Biochemist: The target is a phosphopantetheine attachment domain protein from Burkholderia.

Target sequence: MTATPTTSGLTRARFLADVASAARVDVSALSDGLAPFEAGLDSLRLLVLIDGWRKVGVELGFGELAERRTLGDWWALIEARGRGGA

Starting minibinder: SMWERQLERLLGMGVSPETIALHLTHSLRALGGRISFEEMRRRARRILEERYSEAEVEEALRLFRRAIAQ

Backbone model:
């Protein structure tokens, strides 16, 4: 089997590109310690990100992301959701 | 108001009814009783009806009601 559940979900490269676009920063400015809201992301843009990620099979709640301060914590949640799903 | 303007922006971006329900649920909770569920639902419906189909309005408001009832 050449495809895995993770190939139908959200890749880290796409995740970073999406956050960079929504926060209006260059992807090179992103790091795991970065706080997306401090970097320019607002609530409305986060909802748009959640909507788009749902369409590729990653279901996230607004509160779940808002309670996690850093981009690294966001990715860890997404990774667990993409790996743990049945 | 702020949540209404944000709702209009979300609709302009073409988000799904599920995302609309998330916005309304978060907004109601953040306002902490300054607006009732019934009032927010009524005002949201008027905005949604300008841009969503009847089916999309019904779905968004159904999901919002479900989220608040839990």
């Amino acid at each position: 089997m050449t495809a895995t559940p993770t190939t139908s979900g959200l890749t880290r490269a796409r995740f970073l590109a999406d956050v960079a676009s929504a926060a209006r920063v260059d992807v090179s400015a992103l790091s795991d310690g970065l706080a997306p809201f401090e970097a320019g992301l607002d609530s409305l843009r986060l909802l748009v990100l959640i909507d788009g990620w749902r369409k590729v099979g990653v279901e996230l709640g607004f509160g779940e992301l808002a309670e996690r301060r850093t981009l690294g914590d966001w990715w860890a949640l997404i990774e667990a959701r993409g790996r743990g799903g049945a | 108001s702020m949540w209404e303007r944000q709702l209009e922006r979300l609709l302009g971006m073409g988000v799904s009814p599920e995302t609309i329900a998330l916005h309304l649920t978060h907004s109601l909770r953040a306002l902490g009783g300054r607006i009732s569920f019934e009032e927010m639902r009524r005002r949201a419906r008027r905005i949604l009806e300008e841009r969503y189909s009847e089916a999309e309005v019904e779905e968004a408001l159904r999901l919002f009601r479900r989220a608040i009832a839990q």

Structural biologist: All structures and outcomes here are computed predictions rather than measurements, so real binding may differ.

Biochemist: The first step changes the binder by Q6->M, R9->E, L22->F and H23->M. What happens?

Structural biologist: Q6 and R9, in the binder's first helix, rest against target L44. In its second helix, L22 grazes target L47, I50 and L60, while H23 lies against L47. Predicted affinity is far lower, and the variant cannot be placed reliably, so no single mutation can be blamed.

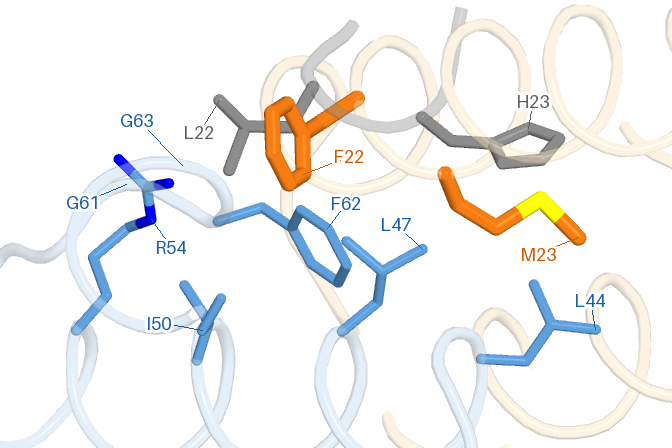
Binder L22->F and H23->M are shown near target L44, L47, I50 and F62, with old side chains gray, new ones orange and target residues blue. These views use one predicted model apiece and draw its polar contacts as dashes; the text goes by what most predictions agree on, which may be fewer bonds.

Biochemist: Again from the start, what about Q6->W, V15->N, E18->Q and H26->Y?

Structural biologist: Binder Q6 contacts target L44, and V15, in the loop between the first two helices, meets target D51. On the second helix, E18 and H26 touch target R54 and F62, respectively. The combination is disfavored by the calculation. With no dependable bound arrangement, the cause stays unclear.

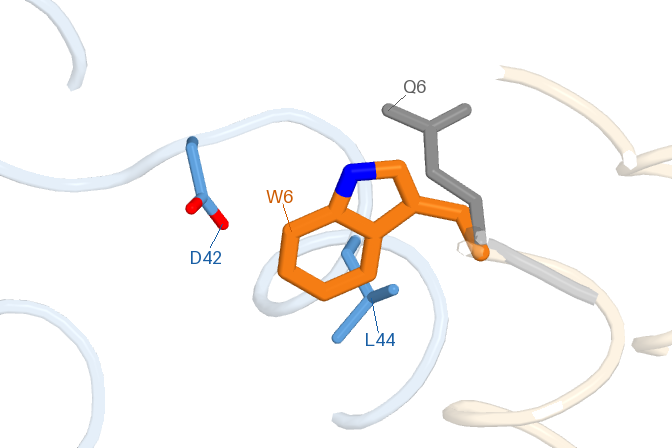
Binder Q6->W is overlaid on the starting pose beside target D42 and L44.

Biochemist: Suppose only the loop changes, with V15->P?

Structural biologist: That replaces the valine resting on target D51, and it is predicted to diminish binding sharply. The binder's placement becomes uncertain. Proline restricts the backbone and removes an amide hydrogen, which may disturb the loop more than this particular interface can absorb.

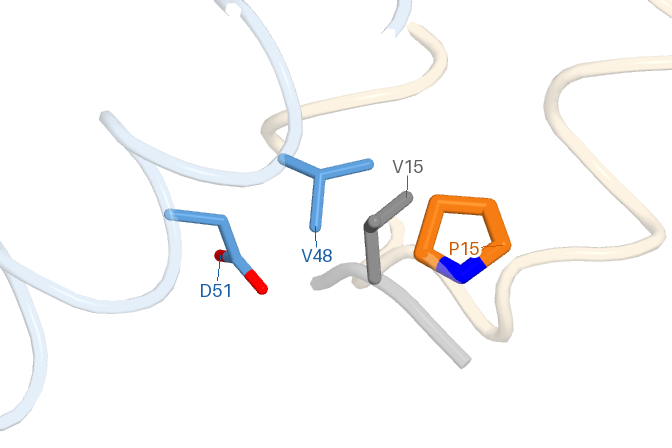
Binder V15->P appears with target V48 and D51.

Biochemist: And V15->H at the same position?

Structural biologist: Exchanging that valine beside target D51 for histidine is computed to be strongly unfavorable. No trustworthy pose emerges. Perhaps the larger, polar ring fits poorly where the loop approaches the target.

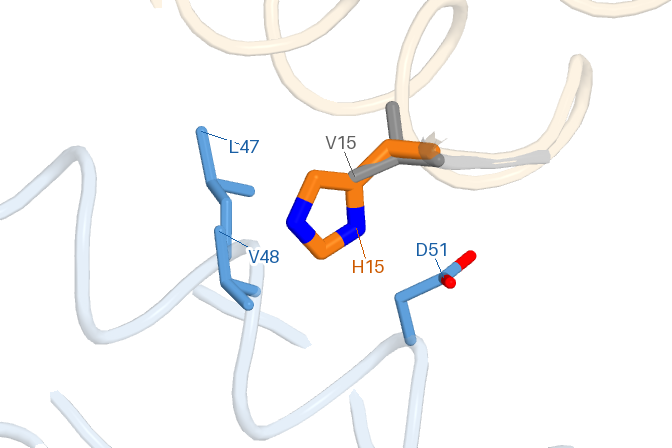
Binder V15->H is superimposed on the starting pose near target L47, V48 and D51.

Biochemist: What does M13->D do in the first helix?

Structural biologist: The methionine lies against target V48. With aspartate, predicted affinity is lower. The new side chain only brushes V48, although binder L22 now settles against target L47. A short, charged group probably covers the hydrophobic valine less well than methionine does.

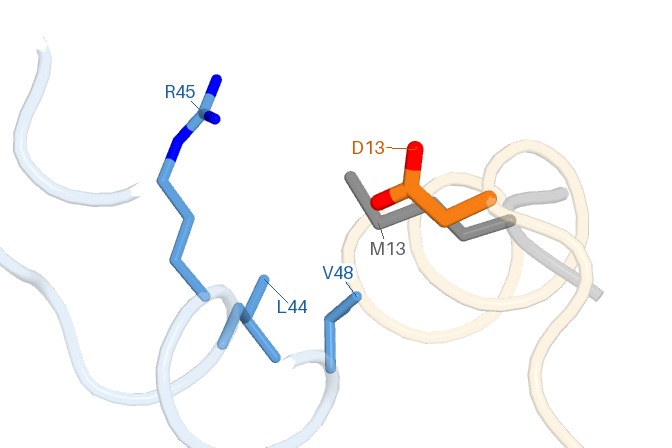
Binder M13->D is shown with target L44, R45 and V48.

Biochemist: How does the charge reversal E18->R fare?

Structural biologist: Binder E18 sits against target R54. The modelled interface deteriorates, and the new contacts cannot be assigned with confidence. Repulsion between the two arginines is a plausible reason.

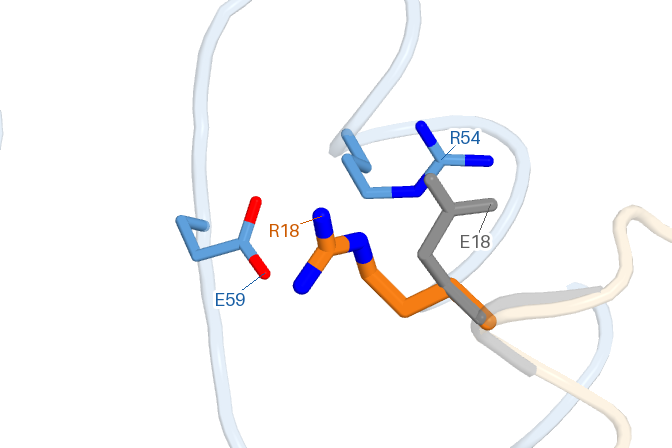
Binder E18->R is drawn beside target R54 and E59.

Biochemist: The next step combines V15->P, M40->F, I47->R and E54->D. Where do those sit?

Structural biologist: Only V15 has a steady partner, target D51. Binder M40 and I47 belong to the third helix, and binder E54 to the fourth. The calculation strongly disfavors the set and gives no reliable placement. Proline alone has a similar effect in this background, so we learn little about the other three.

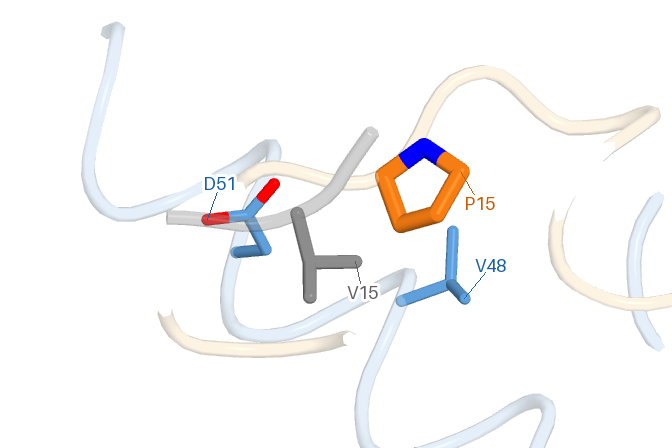
The binder's V15->P mutation from this combination appears near target V48 and D51.

Biochemist: What about shortening a side chain with R9->S?

Structural biologist: Binder R9 leans on target L44. Predicted affinity is essentially unchanged, and the start remains the incumbent. Serine hardly reaches L44, while binder T19 gains a hydrogen bond to target R54. Either the arginine contributes little overall, or the changes offset each other.

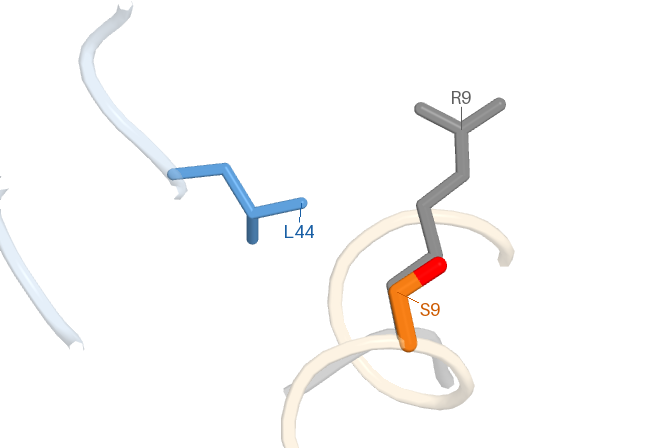
Binder R9->S is shown next to target L44.

Biochemist: What does L22->F do by itself?

Structural biologist: The leucine makes only glancing contact with target L47, I50 and L60. This mutation is predicted to boost binding, and the variant becomes the incumbent. F22 presses against target L47 and F62, suggesting that the ring reaches hydrophobic surface that leucine largely misses.

Elsewhere, binder T19 gains a hydrogen bond to target R54, but binder H23 and H26 lose their packing against target L47 and F62. Binder R9 also comes near the similarly charged target R45. The first step includes this same mutation, which shows how a group can conceal a useful member.

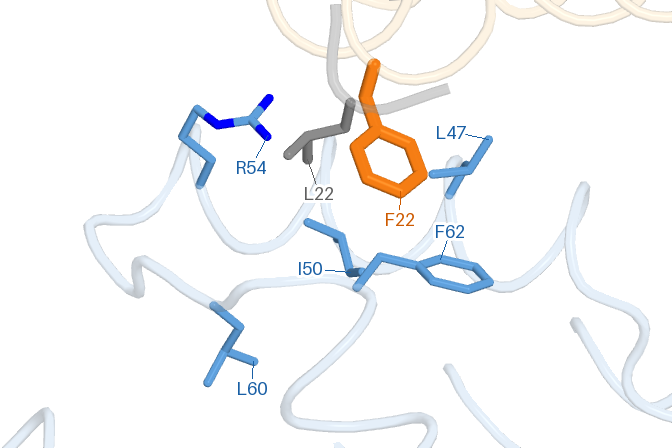
Binder L22->F is shown among target L47, I50, R54, L60 and F62.

Biochemist: On that incumbent, what follows from F22->D?

Structural biologist: It replaces the ring lying on target L47 and F62 with a small carboxylate. The modelled interface improves, and D22 is carried forward. The aspartate forms a salt bridge with target R54 and accepts a hydrogen bond from the backbone of F62, while still packing against that residue.

Binder H23 and H26 recover their contacts with target L47 and F62, and binder R9 no longer sits close to target R45, though binder S16 loses a hydrogen bond to target R54. The likely lesson is that this seemingly hydrophobic spot offers polar partners, which aspartate can engage while leaving room for the histidines.

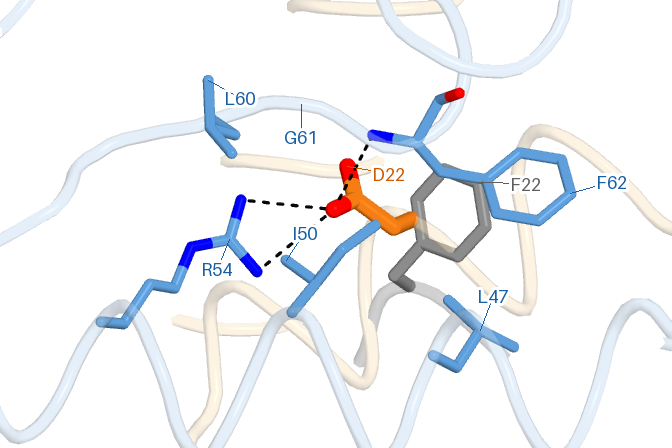
Binder F22->D is drawn with target L47, R54, G61 and F62.

Biochemist: Next come G14->W, E18->D, T19->Y and D22->W together. What do they replace?

Structural biologist: In the binder's loop, the G14 backbone hydrogen-bonds to target K55. E18 touches target R54, T19 packs against target L47 and D51 and hydrogen-bonds to D51 and R54, and D22 links target R54 and F62. Predicted affinity is much lower, with no well-defined complex. Bulky rings may crowd out the polar network, but their individual effects cannot be separated.

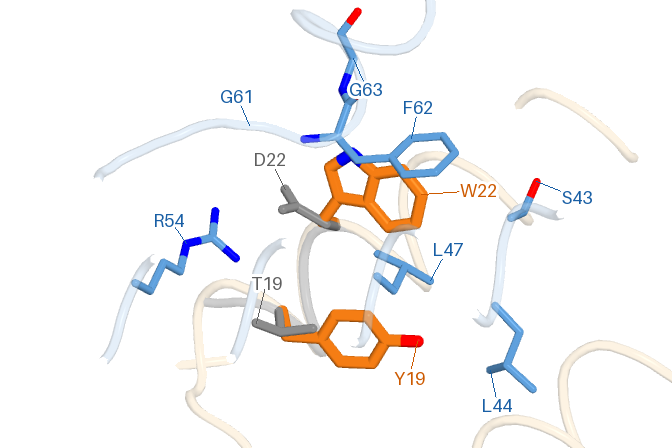
Binder D22->W and T19->Y are overlaid on the incumbent's pose near target L44, L47, R54 and F62.

Biochemist: How does V15->P behave with D22 present?

Structural biologist: The valine still rests on target D51. This time the mutation is computed to be roughly neutral, and the incumbent stays. Proline skims target D51 and K55, and binder L10 loses its packing against target L47. The contacts made by D22 may hold the binder well enough to tolerate a loop change that is very costly in the starting design.

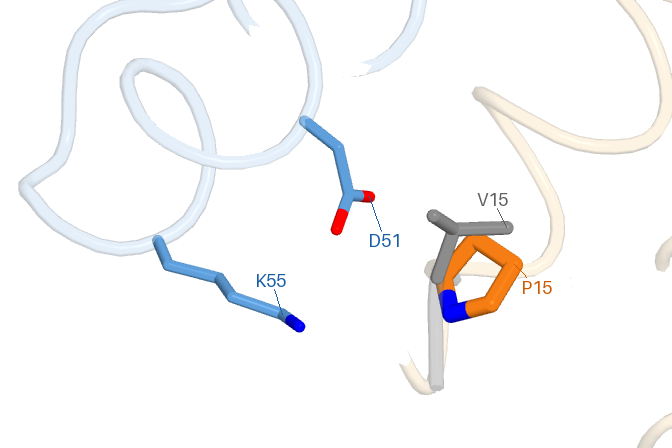
Binder V15->P appears beside target D51 and K55.

Biochemist: What about R9->E, M13->Q, G14->N and V15->P as a group?

Structural biologist: Beforehand, binder R9, M13 and V15 contact target L44, V48 and D51, respectively, and the G14 backbone bonds to target K55. Predicted affinity is higher, so all four enter the incumbent.

E9 and Q13 preserve the packing on L44 and V48, N14 keeps the backbone bond, and P15 lightly touches D51 and K55. Such similar contacts do not explain the gain. Glutamate might suit the nearby target R45, and glutamine has reach that aspartate lacks at binder position 13, but no mutation can take individual credit.

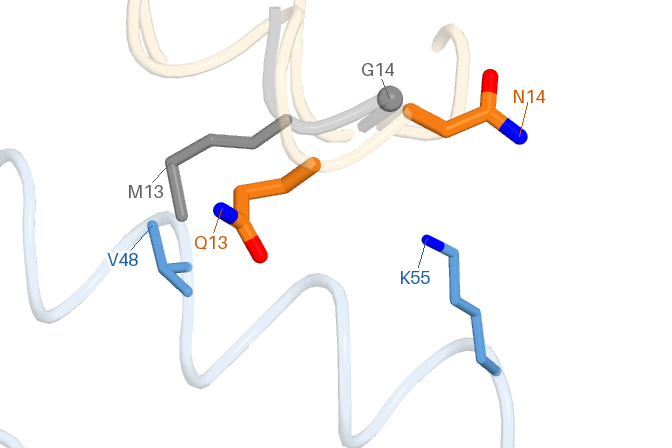
Binder M13->Q and G14->N are shown with target V48 and K55.

Biochemist: From there, what does E18->W give?

Structural biologist: The glutamate lies alongside target R54. Its replacement is computed to be highly unfavorable. Tryptophan also packs against R54, so contact alone seems insufficient. Together with the arginine result, this suggests that negative charge helps here, even without a modelled salt bridge.

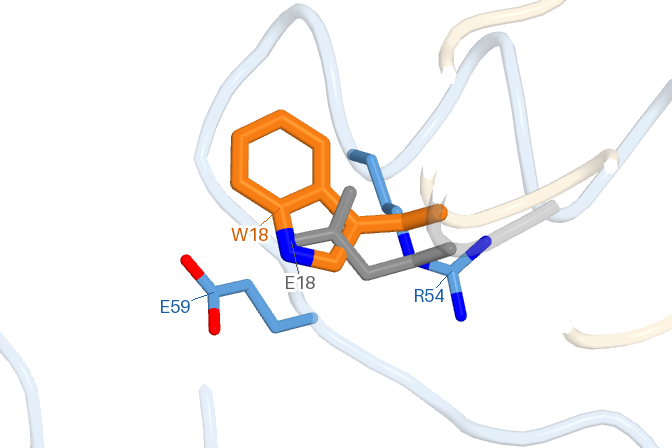
Binder E18->W is drawn near target R54 and E59.

Biochemist: And its neighbor, with T19->E?

Structural biologist: Threonine nestles against target L47 and D51, hydrogen-bonding to D51 and R54. The mutation is predicted to diminish binding greatly, leaving the binder without a convincing position. Glutamate is longer, lacks the hydroxyl donor and would bring negative charge toward D51, any of which could be responsible.

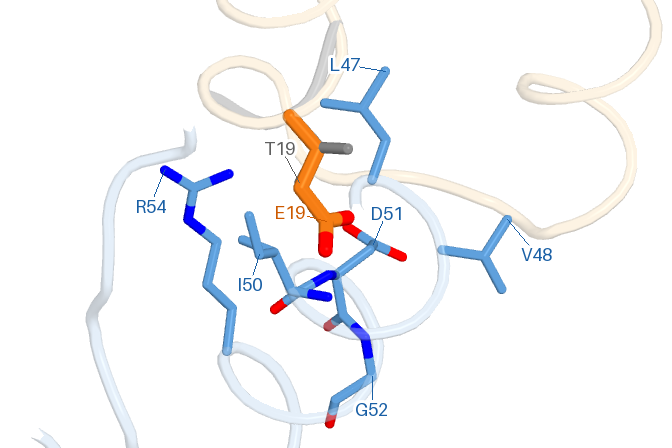
Binder T19->E is superimposed on the incumbent's pose among target L47, I50, D51 and R54.

Biochemist: What happens with N14->R, P15->R, T19->Y and D22->Q?

Structural biologist: Binder N14 bonds through its backbone to target K55, and P15 grazes target D51 and K55. T19 engages target L47, D51 and R54, while D22 engages target R54 and F62. The modelled interface deteriorates severely, and its geometry is unresolved. Disrupting the bonds of T19 and D22 could account for that, as could placing arginines near the target's lysine.

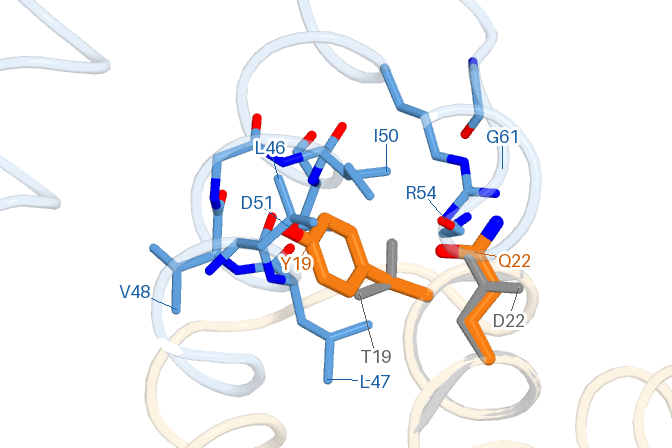
Binder D22->Q and T19->Y are laid onto the incumbent's pose near target L47, D51, R54 and F62.

Biochemist: What if D22->L restores the original residue?

Structural biologist: The aspartate holds the salt bridge to target R54 and both packs against and hydrogen-bonds to target F62. Reversion is heavily disfavored by the calculation, and no secure pose results. Leucine can make neither polar interaction, which supports the idea that they anchor this design.

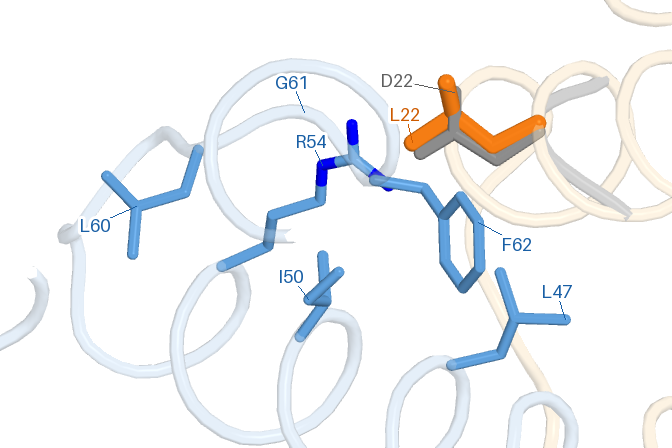
Binder D22->L is overlaid on the incumbent's pose beside target L47, I50, R54 and F62.

Biochemist: Which design comes out best overall?

Structural biologist: It is the incumbent carrying R9->E, M13->Q, G14->N, P at position 15 from V15->P, and L22->D. Its predicted affinity is far higher than the start's, and its interface is modelled with confidence.

Final sequence: SMWERQLEELLGQNPSPETIADHLTHSLRALGGRISFEEMRRRARRILEERYSEAEVEEALRLFRRAIAQ

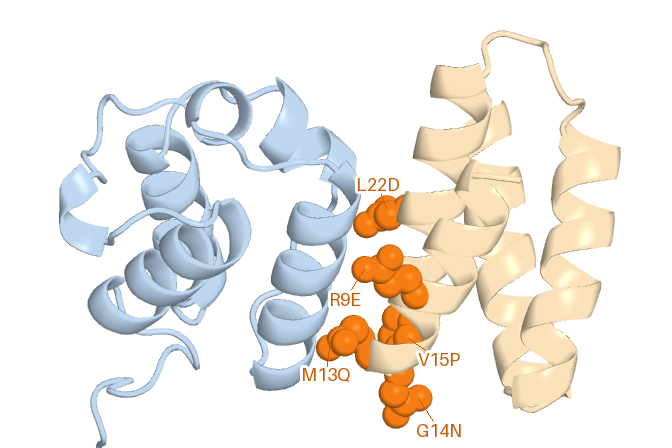
The whole final complex shows the target in pale blue and the binder in pale orange, with side chains that differ from the start as orange spheres.

Biochemist: So what does this target want from a binder?

Structural biologist: The predictions favor a compact polar network around target D51, R54 and the F62 backbone. The clearest preference is aspartate at binder position 22, ahead of phenylalanine and then leucine. Beside it, they favor a small hydroxyl-bearing residue, threonine, at 19 and glutamate at 18. In the binder's loop, S16 hydrogen-bonds to target D51, and the backbone at 14 bonds to target K55.

Around that network, the favored design covers the target's hydrophobic side chains, often with polar residues of sufficient reach. Binder Q6, E9 and L10 cover target L44, Q13 covers target V48, and H23 covers target L47. Binder H26 rests on target F62 and hydrogen-bonds to target S43. Most of these residues are not tested alone, so their identities are less firmly supported.

The predictions argue against aspartate at binder position 13, histidine at 15, arginine or tryptophan at 18, glutamate at 19, and combinations that replace both T19 and D22. Proline at 15 depends on context, and is tolerated here only once D22 is in place.